# Reviewing a minibinder for a HicB family antitoxin

The binder covers an extended strand near the N-terminus of a Lactobacillaceae HicB family antitoxin, together with the largely hydrophobic face of the helices that follow. All structures and binding effects here come from prediction, and none from experiment.

Target sequence: MVEKKSGNIALRIDPELHEKITRLAAADQRSVNSYITKVLEKNVENSSFEDRQFVGTTVPGRKINDKNGLVDVSGIYYRYLIEDNQKVDKTANYVILEASGNVLTLRKIEETN

Starting binder, 63 residues: SLERFFRLLGRYYRQLSPEDREAFNQAPLRAEPMPDGTVEMNWQFKSPAAAEAMRKVARELQQ

This is the structural model for those sequences.
């Protein structure tokens, strides 16, 4: 029968995987269910950002954290790659050249002469 | 693995409408250790679409 139905759905997982999820939830002060939904909601936000054509939008350099390798785009953190391995200039603006998953490729915007 | 678990869940979760994602979020979850040493995580979904999303996860996770 090929019908969509409500009901109880079970996943069987390794006890080690369940323990990891439980520890992560506890560290975040959440129930296991709440932790799972938090991760999934973040996943949707990232996917929606990727589904938009945000190539060509800009990110201020001050939003790039070169200590942890993340860039803050509207409160959501992404990994980044800077074209040509240039150092982060916190006073500059960067254009997003490409977005794939949680990784943004950035190019520093050079001002006109 | 933890990464594969959330990757599969995320794949089907993002395909749900906002209303079905909310129904997913509200579904009760129970975890029970099984005789074979695995843990059974059981969601009780009121939304048919949310239940189907989890069924797809279950099929792929066991591959």
């Amino acid at each position: 029968m090929v019908e969509k139905k409500s009901g109880n759905i079970a996943l069987r997982i390794d006890p080690e995987l369940h323990e990891k999820i439980t520890r992560l939830a506890a560290a975040d002060q959440r129930s296991v269910n709440s932790y799972i939904t938090k991760v999934l909601e973040k996943n949707v936000e990232n996917s929606s950002f990727e589904d938009r054509q945000f190539v060509g939008t800009t990110v201020p350099g001050r939003k790039i954290n070169d200590k942890n390798g993340l860039v803050d785009v509207s409160g959501i953190y992404y990994r980044y790659l800077i074209e040509d391995n240039q150092k982060v200039d916190k006073t500059a603006n960067y254009v997003i050249l490409e977005a794939s998953g949680n990784v943004l490729t950035l190019r520093k915007i050079e001002e006109t002469n | 693995s933890l990464e594969r678990f959330f990757r599969l869940l995320g794949r089907y979760y993002r395909q749900l409408s906002p209303e079905d994602r909310e129904a997913f979020n509200q579904a009760p979850l129970r975890a029970e250790p099984m005789p074979d040493g695995t843990v059974e995580m059981n969601w009780q979904f009121k939304s048919p679409a949310a239940a189907e999303a989890m069924r797809k996860v279950a099929r792929e996770l066991q591959q």

The binder has three helices and two strands. Its second strand pairs with the target's strand from Gly7 to Ile13, its third helix lies beside that pairing, and its first two helices cover the target's helical face.

## The helical face and the paired strand

The first design makes L2W and F6M in the first helix. Binder Leu2 touches target Leu17, Ile21 and Leu24, while binder Phe6 rests against target Tyr35, Ile36 and Val39. The predicted outcome is a loss of binding relative to the start. The model cannot place this variant reliably, so contacts offer no explanation, though losing the ring at position 6 is a plausible cost.

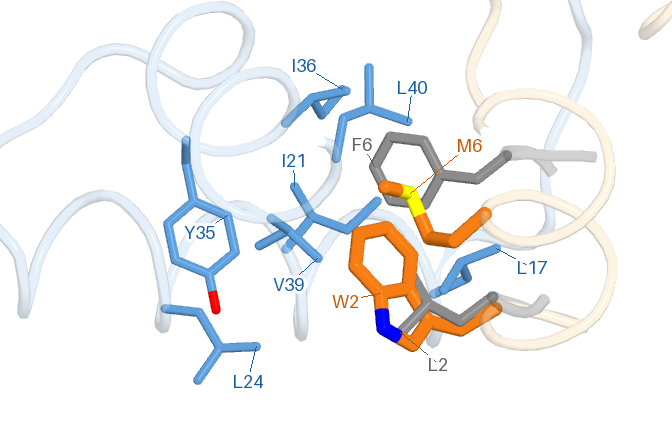
L2W and F6M near target Leu17, Ile21, Tyr35 and Ile36, with old side chains gray, new ones orange and target residues blue. Dashes in these pictures mark polar contacts in a single prediction; only those that persist from model to model count as bonds in the text.

Next come F45Y and M54I. Binder Phe45 pairs its backbone with target Gly7 and leans on Ile9, and binder Met54 reaches target Ile9 and Leu11. The variant's modelled affinity is lower than that of the starting design. Tyr45 keeps the old contacts, but Ile54 misses target Leu11, and binder Pro48 leaves target Lys4 and Lys5. A shorter, branched residue or an added hydroxyl may unsettle the fit around the strand.

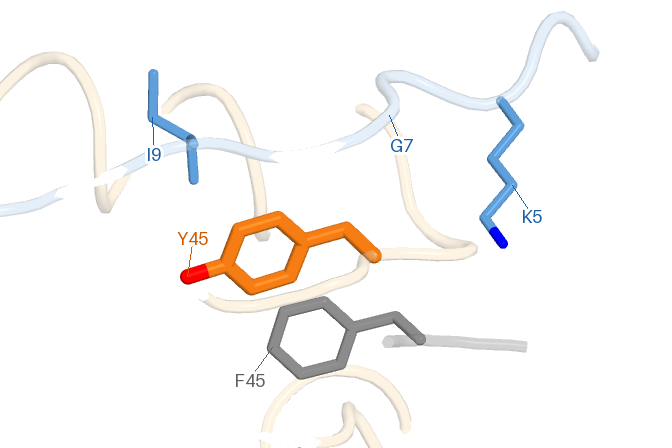
F45Y beside target Lys5, Gly7 and Ile9.

L29Q and D36Q alter binder Leu29, which touches target Asn33, and binder Asp36, which forms a salt bridge with target Arg12. Binding is predicted to hold. Gln29 still meets Asn33, while Gln36 only grazes Arg12. That bridge seems dispensable, perhaps because binder Glu40 also pairs with the arginine. Neither change is kept.

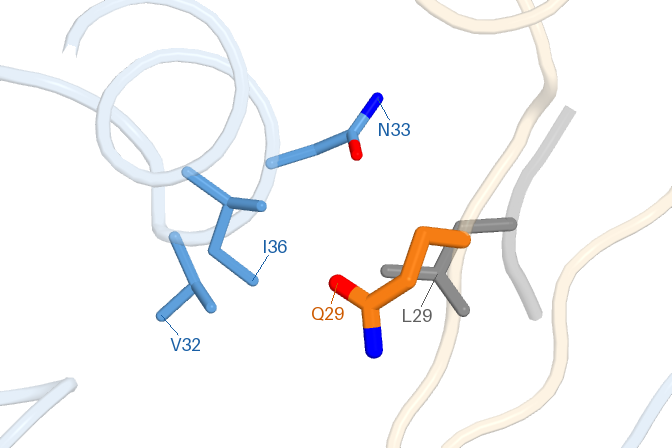
L29Q beside target Val32, Asn33 and Ile36.

## The first helix and its surroundings

E3F and G10L both enlarge residues of the first helix. Binder Glu3 has no consistent partner, and binder Gly10 only skims target Leu40 and Asn43. The substitutions enhance predicted affinity, and this becomes the best design so far. Phe3 meets target Gln53, Leu10 settles against target Leu40, Asn43 and Phe49, and binder Phe6 now reaches Phe49 too. The pair probably helps by burying more surface, and leucine also favors a helix more than glycine does.

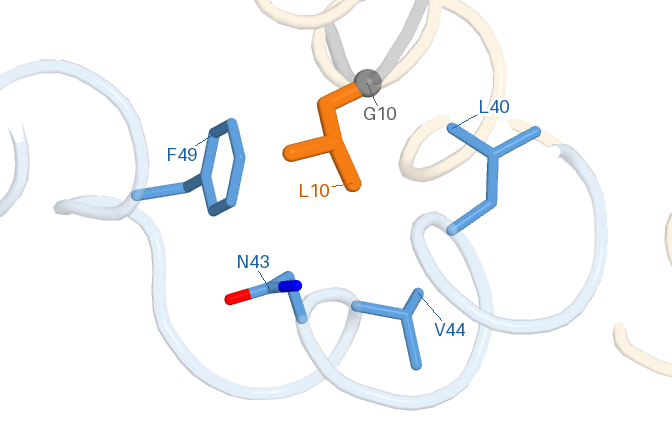
G10L among target Leu40, Asn43, Val44 and Phe49, with the old binder laid onto the new pose.

On that background, a design combines F3I, F6L, L29K and L61A. Binder Phe3 touches target Gln53, and binder Phe6 contacts target Tyr35, Ile36, Val39 and Phe49. Binder Leu29 and Leu61 meet target Asn33 and Leu11, respectively. The computed outcome is a large loss of binding, with no dependable pose. Trimming several hydrophobic side chains together may leave too little buried, but no single change can be blamed.

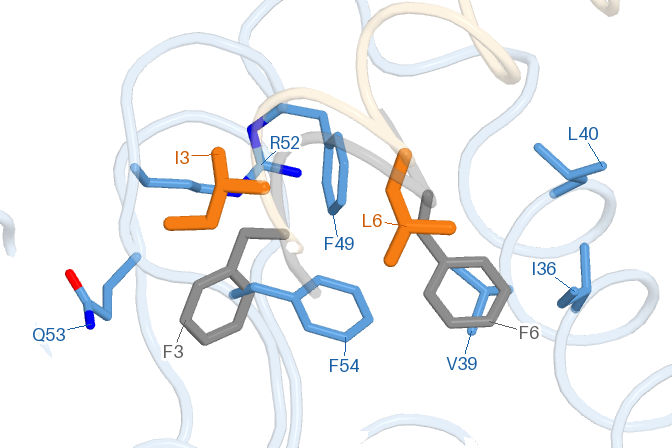
F6L and F3I near target Ile36, Val39, Phe49 and Gln53.

Another design carries F5D, L29S, E40R and K46Y. Binder Phe5 sits against target Leu17, Ile21 and Ile36, and binder Leu29 against Asn33. Binder Glu40 touches target Ala10 and bridges to Arg12, while binder Lys46 brushes Ser6. Expected affinity is far below that of the best design so far, and the complex is too uncertain to read. Likely liabilities are an aspartate among hydrophobic residues and an arginine facing the target's own.

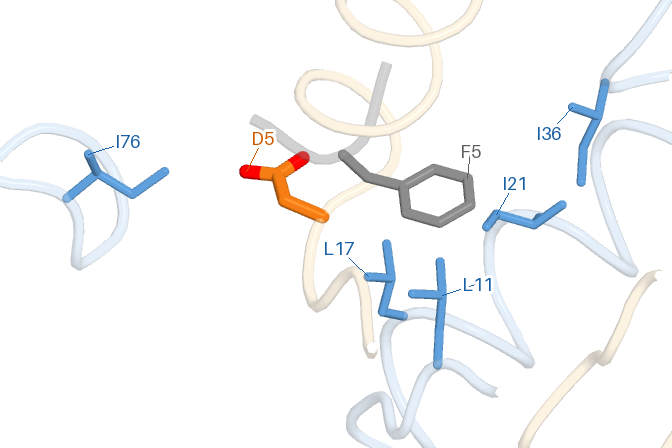
F5D near target Leu11, Leu17, Ile21 and Ile36, with the variant laid onto the earlier design's pose.

## The flanking helices and the strand between them

Y13M accompanies E52Q, M54G and R55F in the third helix. Binder Tyr13 covers target Leu40 and Val44, and binder Glu52 has no regular contact. Binder Met54 touches target Ile9 and Leu11, and binder Arg55 lies along Ile9 while hydrogen bonding to the target's Lys5 backbone. Modelled binding worsens sharply, and no trustworthy pose emerges. Glycine could weaken the helix and uncover the target strand, and phenylalanine cannot supply arginine's hydrogen bond.

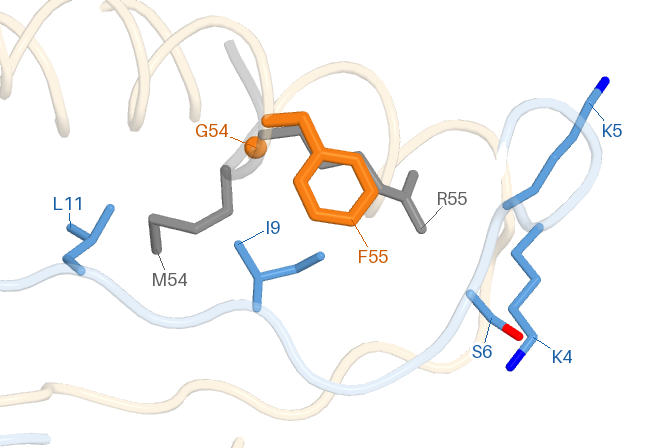
R55F and M54G near target Lys5, Ser6, Ile9 and Leu11, with the variant laid onto the earlier design's pose.

L2F and N42D change binder Leu2, which lies against target Leu17, Lys20, Ile21 and Leu24, and binder Asn42, which has only glancing contact with target Asn8, Ile9 and Ala10. The substitutions are neutral for predicted affinity and are not kept. Phe2 touches the same residues as leucine, and Asp42 stays marginal, so neither appears to add anything useful.

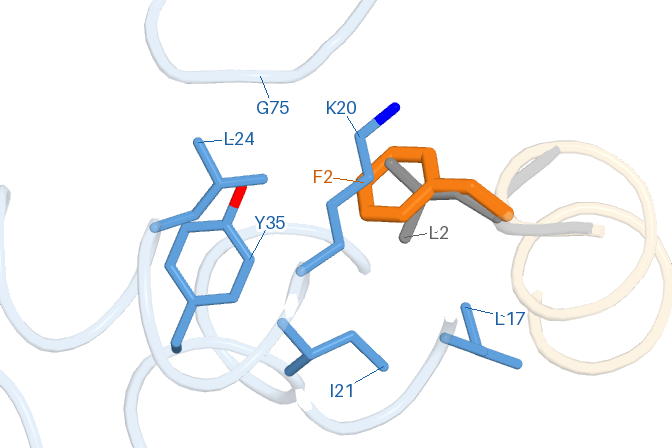
L2F near target Leu17, Lys20, Ile21 and Leu24, with the old binder laid onto the new pose.

The next pair is L10I and F45S. Binder Leu10 contacts target Leu40, Asn43 and Phe49, and binder Phe45 holds target Gly7 by its backbone and Ile9 by its ring. The predicted result is a loss of binding. Ile10 retains leucine's partners, whereas Ser45 keeps the backbone bond but loses Ile9. Binder Arg14 and Arg55 also lose hydrogen bonds to the target backbone. Uncovering Ile9 is a likely cost, though isoleucine's branching may contribute.

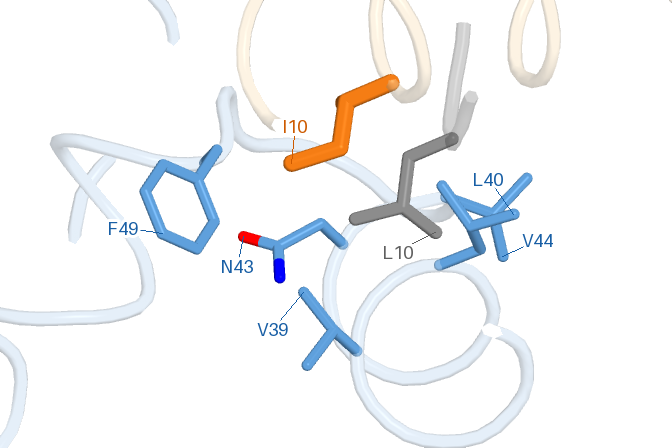
L10I among target Leu40, Asn43 and Phe49.

F24L and E40K alter binder Phe24, which rests on target Leu40, and binder Glu40, the partner of target Ala10 and Arg12. Computed affinity is much lower than for the best design so far. Leu24 hardly reaches the target, and Lys40 keeps Ala10 but loses Arg12. As with E40R, a positive charge replaces a salt bridge, which probably hurts, although the smaller residue at position 24 may matter as much.

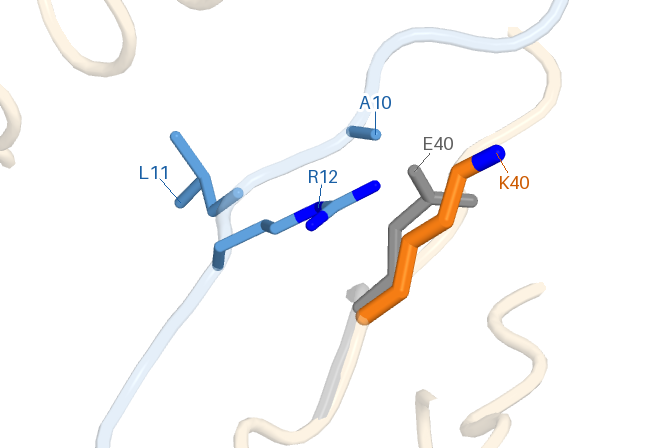
E40K beside target Ala10, Leu11 and Arg12.

L9F and F45M change binder Leu9, here in faint contact with target Ile36 and Leu40, and binder Phe45, at target Gly7 and Ile9. Predicted binding worsens. Phe9 gains target Leu11 and Leu40 and Met45 preserves the old contacts, yet neighboring binder residues slip from target Lys5, Ser6 and Asn8. Each replacement of Phe45 has accompanied a decline, suggesting that its exact shape matters, but each came with a second change.

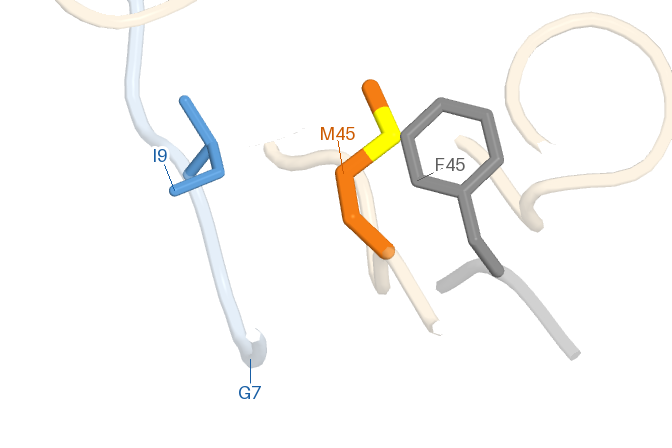
F45M beside target Gly7 and Ile9.

## The hydrophobic face and its polar margins

F6W and N42V involve binder Phe6, against target Tyr35, Ile36, Val39 and Phe49, and binder Asn42, loosely beside target Asn8, Ile9 and Ala10. The substitutions raise modelled affinity, making this the best design so far. Trp6 keeps the same partners with a larger ring, and Val42 now fits against target Asn8 and Ala10. Either could be responsible: valine suits a strand, and a broad aromatic at position 6 fits the poorer showing of the methionine and leucine designs.

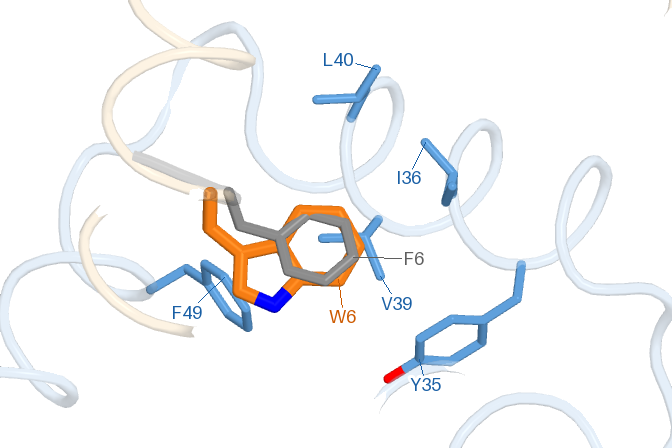
F6W among target Tyr35, Ile36, Val39, Leu40 and Phe49.

E22R and Q44E then alter surface charge. Binder Glu22 has no lasting contact with the target, and binder Gln44 touches target Asn8. The expected outcome is no real change in binding, and neither is adopted. Arg22 finds no partner and Glu44 still meets Asn8, so both sites seem tolerant.

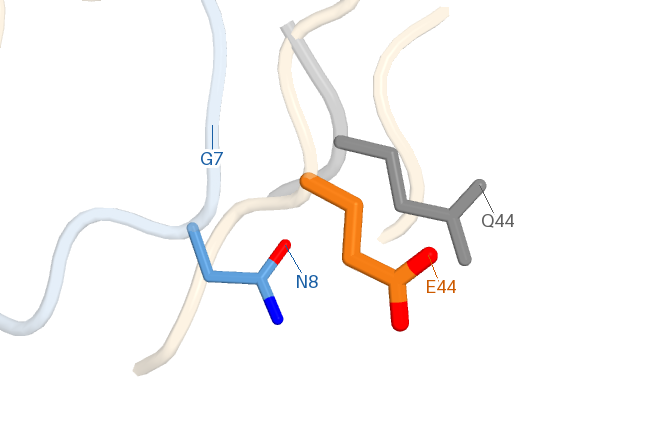
Q44E beside target Gly7 and Asn8.

A further design joins F5Y, F24Q, N25D and K46T. Binder Phe5 contacts target Leu11, Leu17 and Ile21, and binder Phe24 covers target Leu40. Binder Asn25 touches target Thr37 and hydrogen bonds to Glu41, while binder Lys46 skims Ser6. Predicted affinity falls far below that of the best design so far, with no credible placement. Polar groups at two hydrophobic sites, and an aspartate beside target Glu41, are all possible causes.

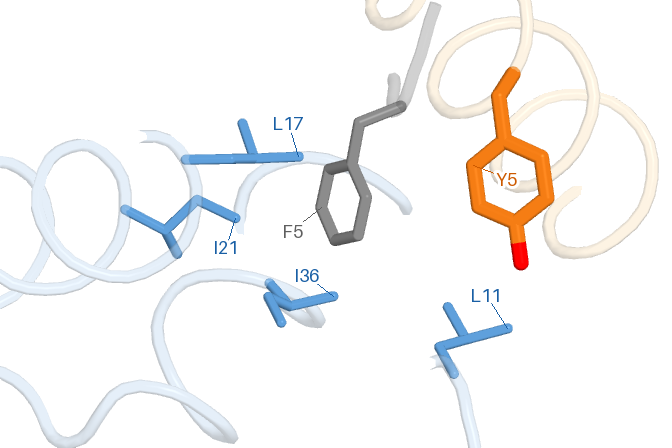
F5Y near target Leu11, Leu17, Ile21 and Ile36, with the variant laid onto the earlier design's pose.

L2S and K56R change binder Leu2, now touching target Leu17 and Ile21, and binder Lys56, which makes no persistent contact. Binding holds in the model, and the changes are set aside. Ser2 only brushes target Leu17 and Lys20, and Arg56 stays unengaged. With both serine and phenylalanine tolerated, position 2 probably contributes little.

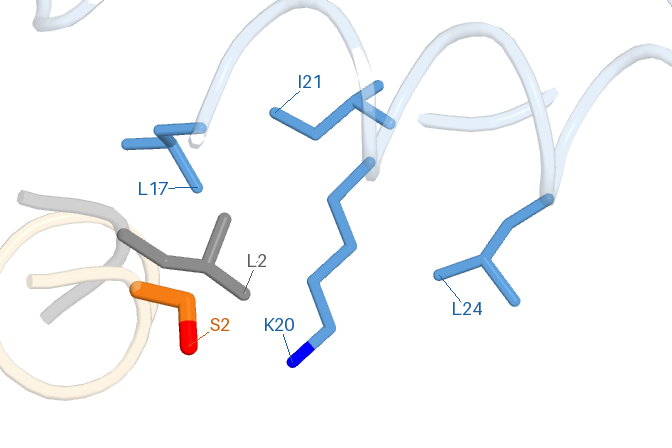
L2S near target Leu17, Lys20, Ile21 and Leu24.

L2S and Q44E return alongside Y13F and F24W. Binder Leu2 touches target Leu17 and Ile21, and binder Gln44 touches target Asn8. Binder Tyr13 and Phe24 both cover target Leu40, with Tyr13 also reaching Val44. The substitutions enhance predicted affinity and are all kept. Ser2 meets target Leu17, and Glu44 retains Asn8. Phe13 extends to target Thr37 and Glu41, while Trp24 keeps Leu40 and adds a backbone hydrogen bond with target Asn33, although binder Asn25 loses its bond to Glu41. Since L2S and Q44E appeared in neutral designs, the aromatic pair is the likelier source of the gain.

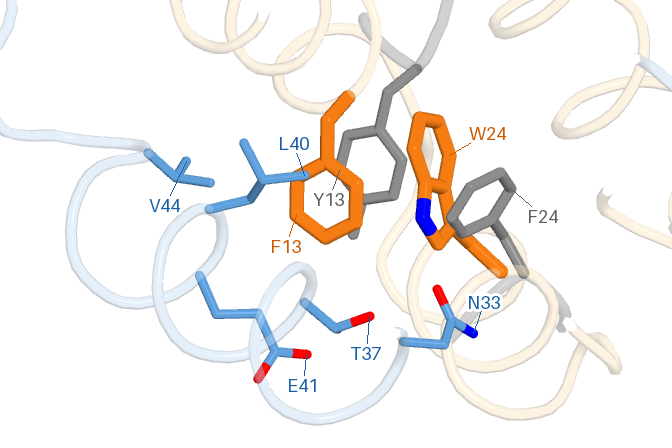
Y13F and F24W near target Asn33, Thr37, Leu40, Glu41 and Val44.

## What the target asks of a binder

This last design is the best overall, with a confidently modelled interface and far better predicted binding than the start. It carries L2S, E3F, F6W, G10L, Y13F, F24W, N42V and Q44E.

Final binder: SSFRFWRLLLRYFRQLSPEDREAWNQAPLRAEPMPDGTVEMVWEFKSPAAAEAMRKVARELQQ

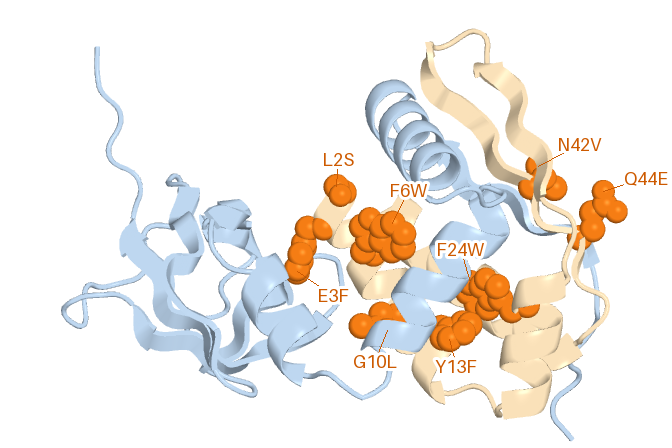
The whole final complex, with the target pale blue, the binder pale orange and side chains that differ from the start as orange spheres.

The predictions favor broad hydrophobic cover of the target's helices, though no change was tested alone. Binder Trp6, Leu10, Phe13 and Trp24 surround target Leu40. Binder Phe5 covers target Leu17 and Ile21, and binder Phe3 extends the interface to target Gln53, Phe54 and Val73.

Along the strand, they favor backbone pairing through binder Val39, Met41, Trp43 and Phe45, with valine at position 42 and an acid at position 40 facing target Arg12. Binder Phe45, Met54 and Arg55 shelter target Ile9, and the arginine also bonds to the target backbone.

Binder positions 2, 22, 36, 44 and 56 appear to allow some freedom. The predictions argue against smaller or more polar residues at positions 5, 6, 24 and 54, replacing Phe45, and putting a positive charge at position 40.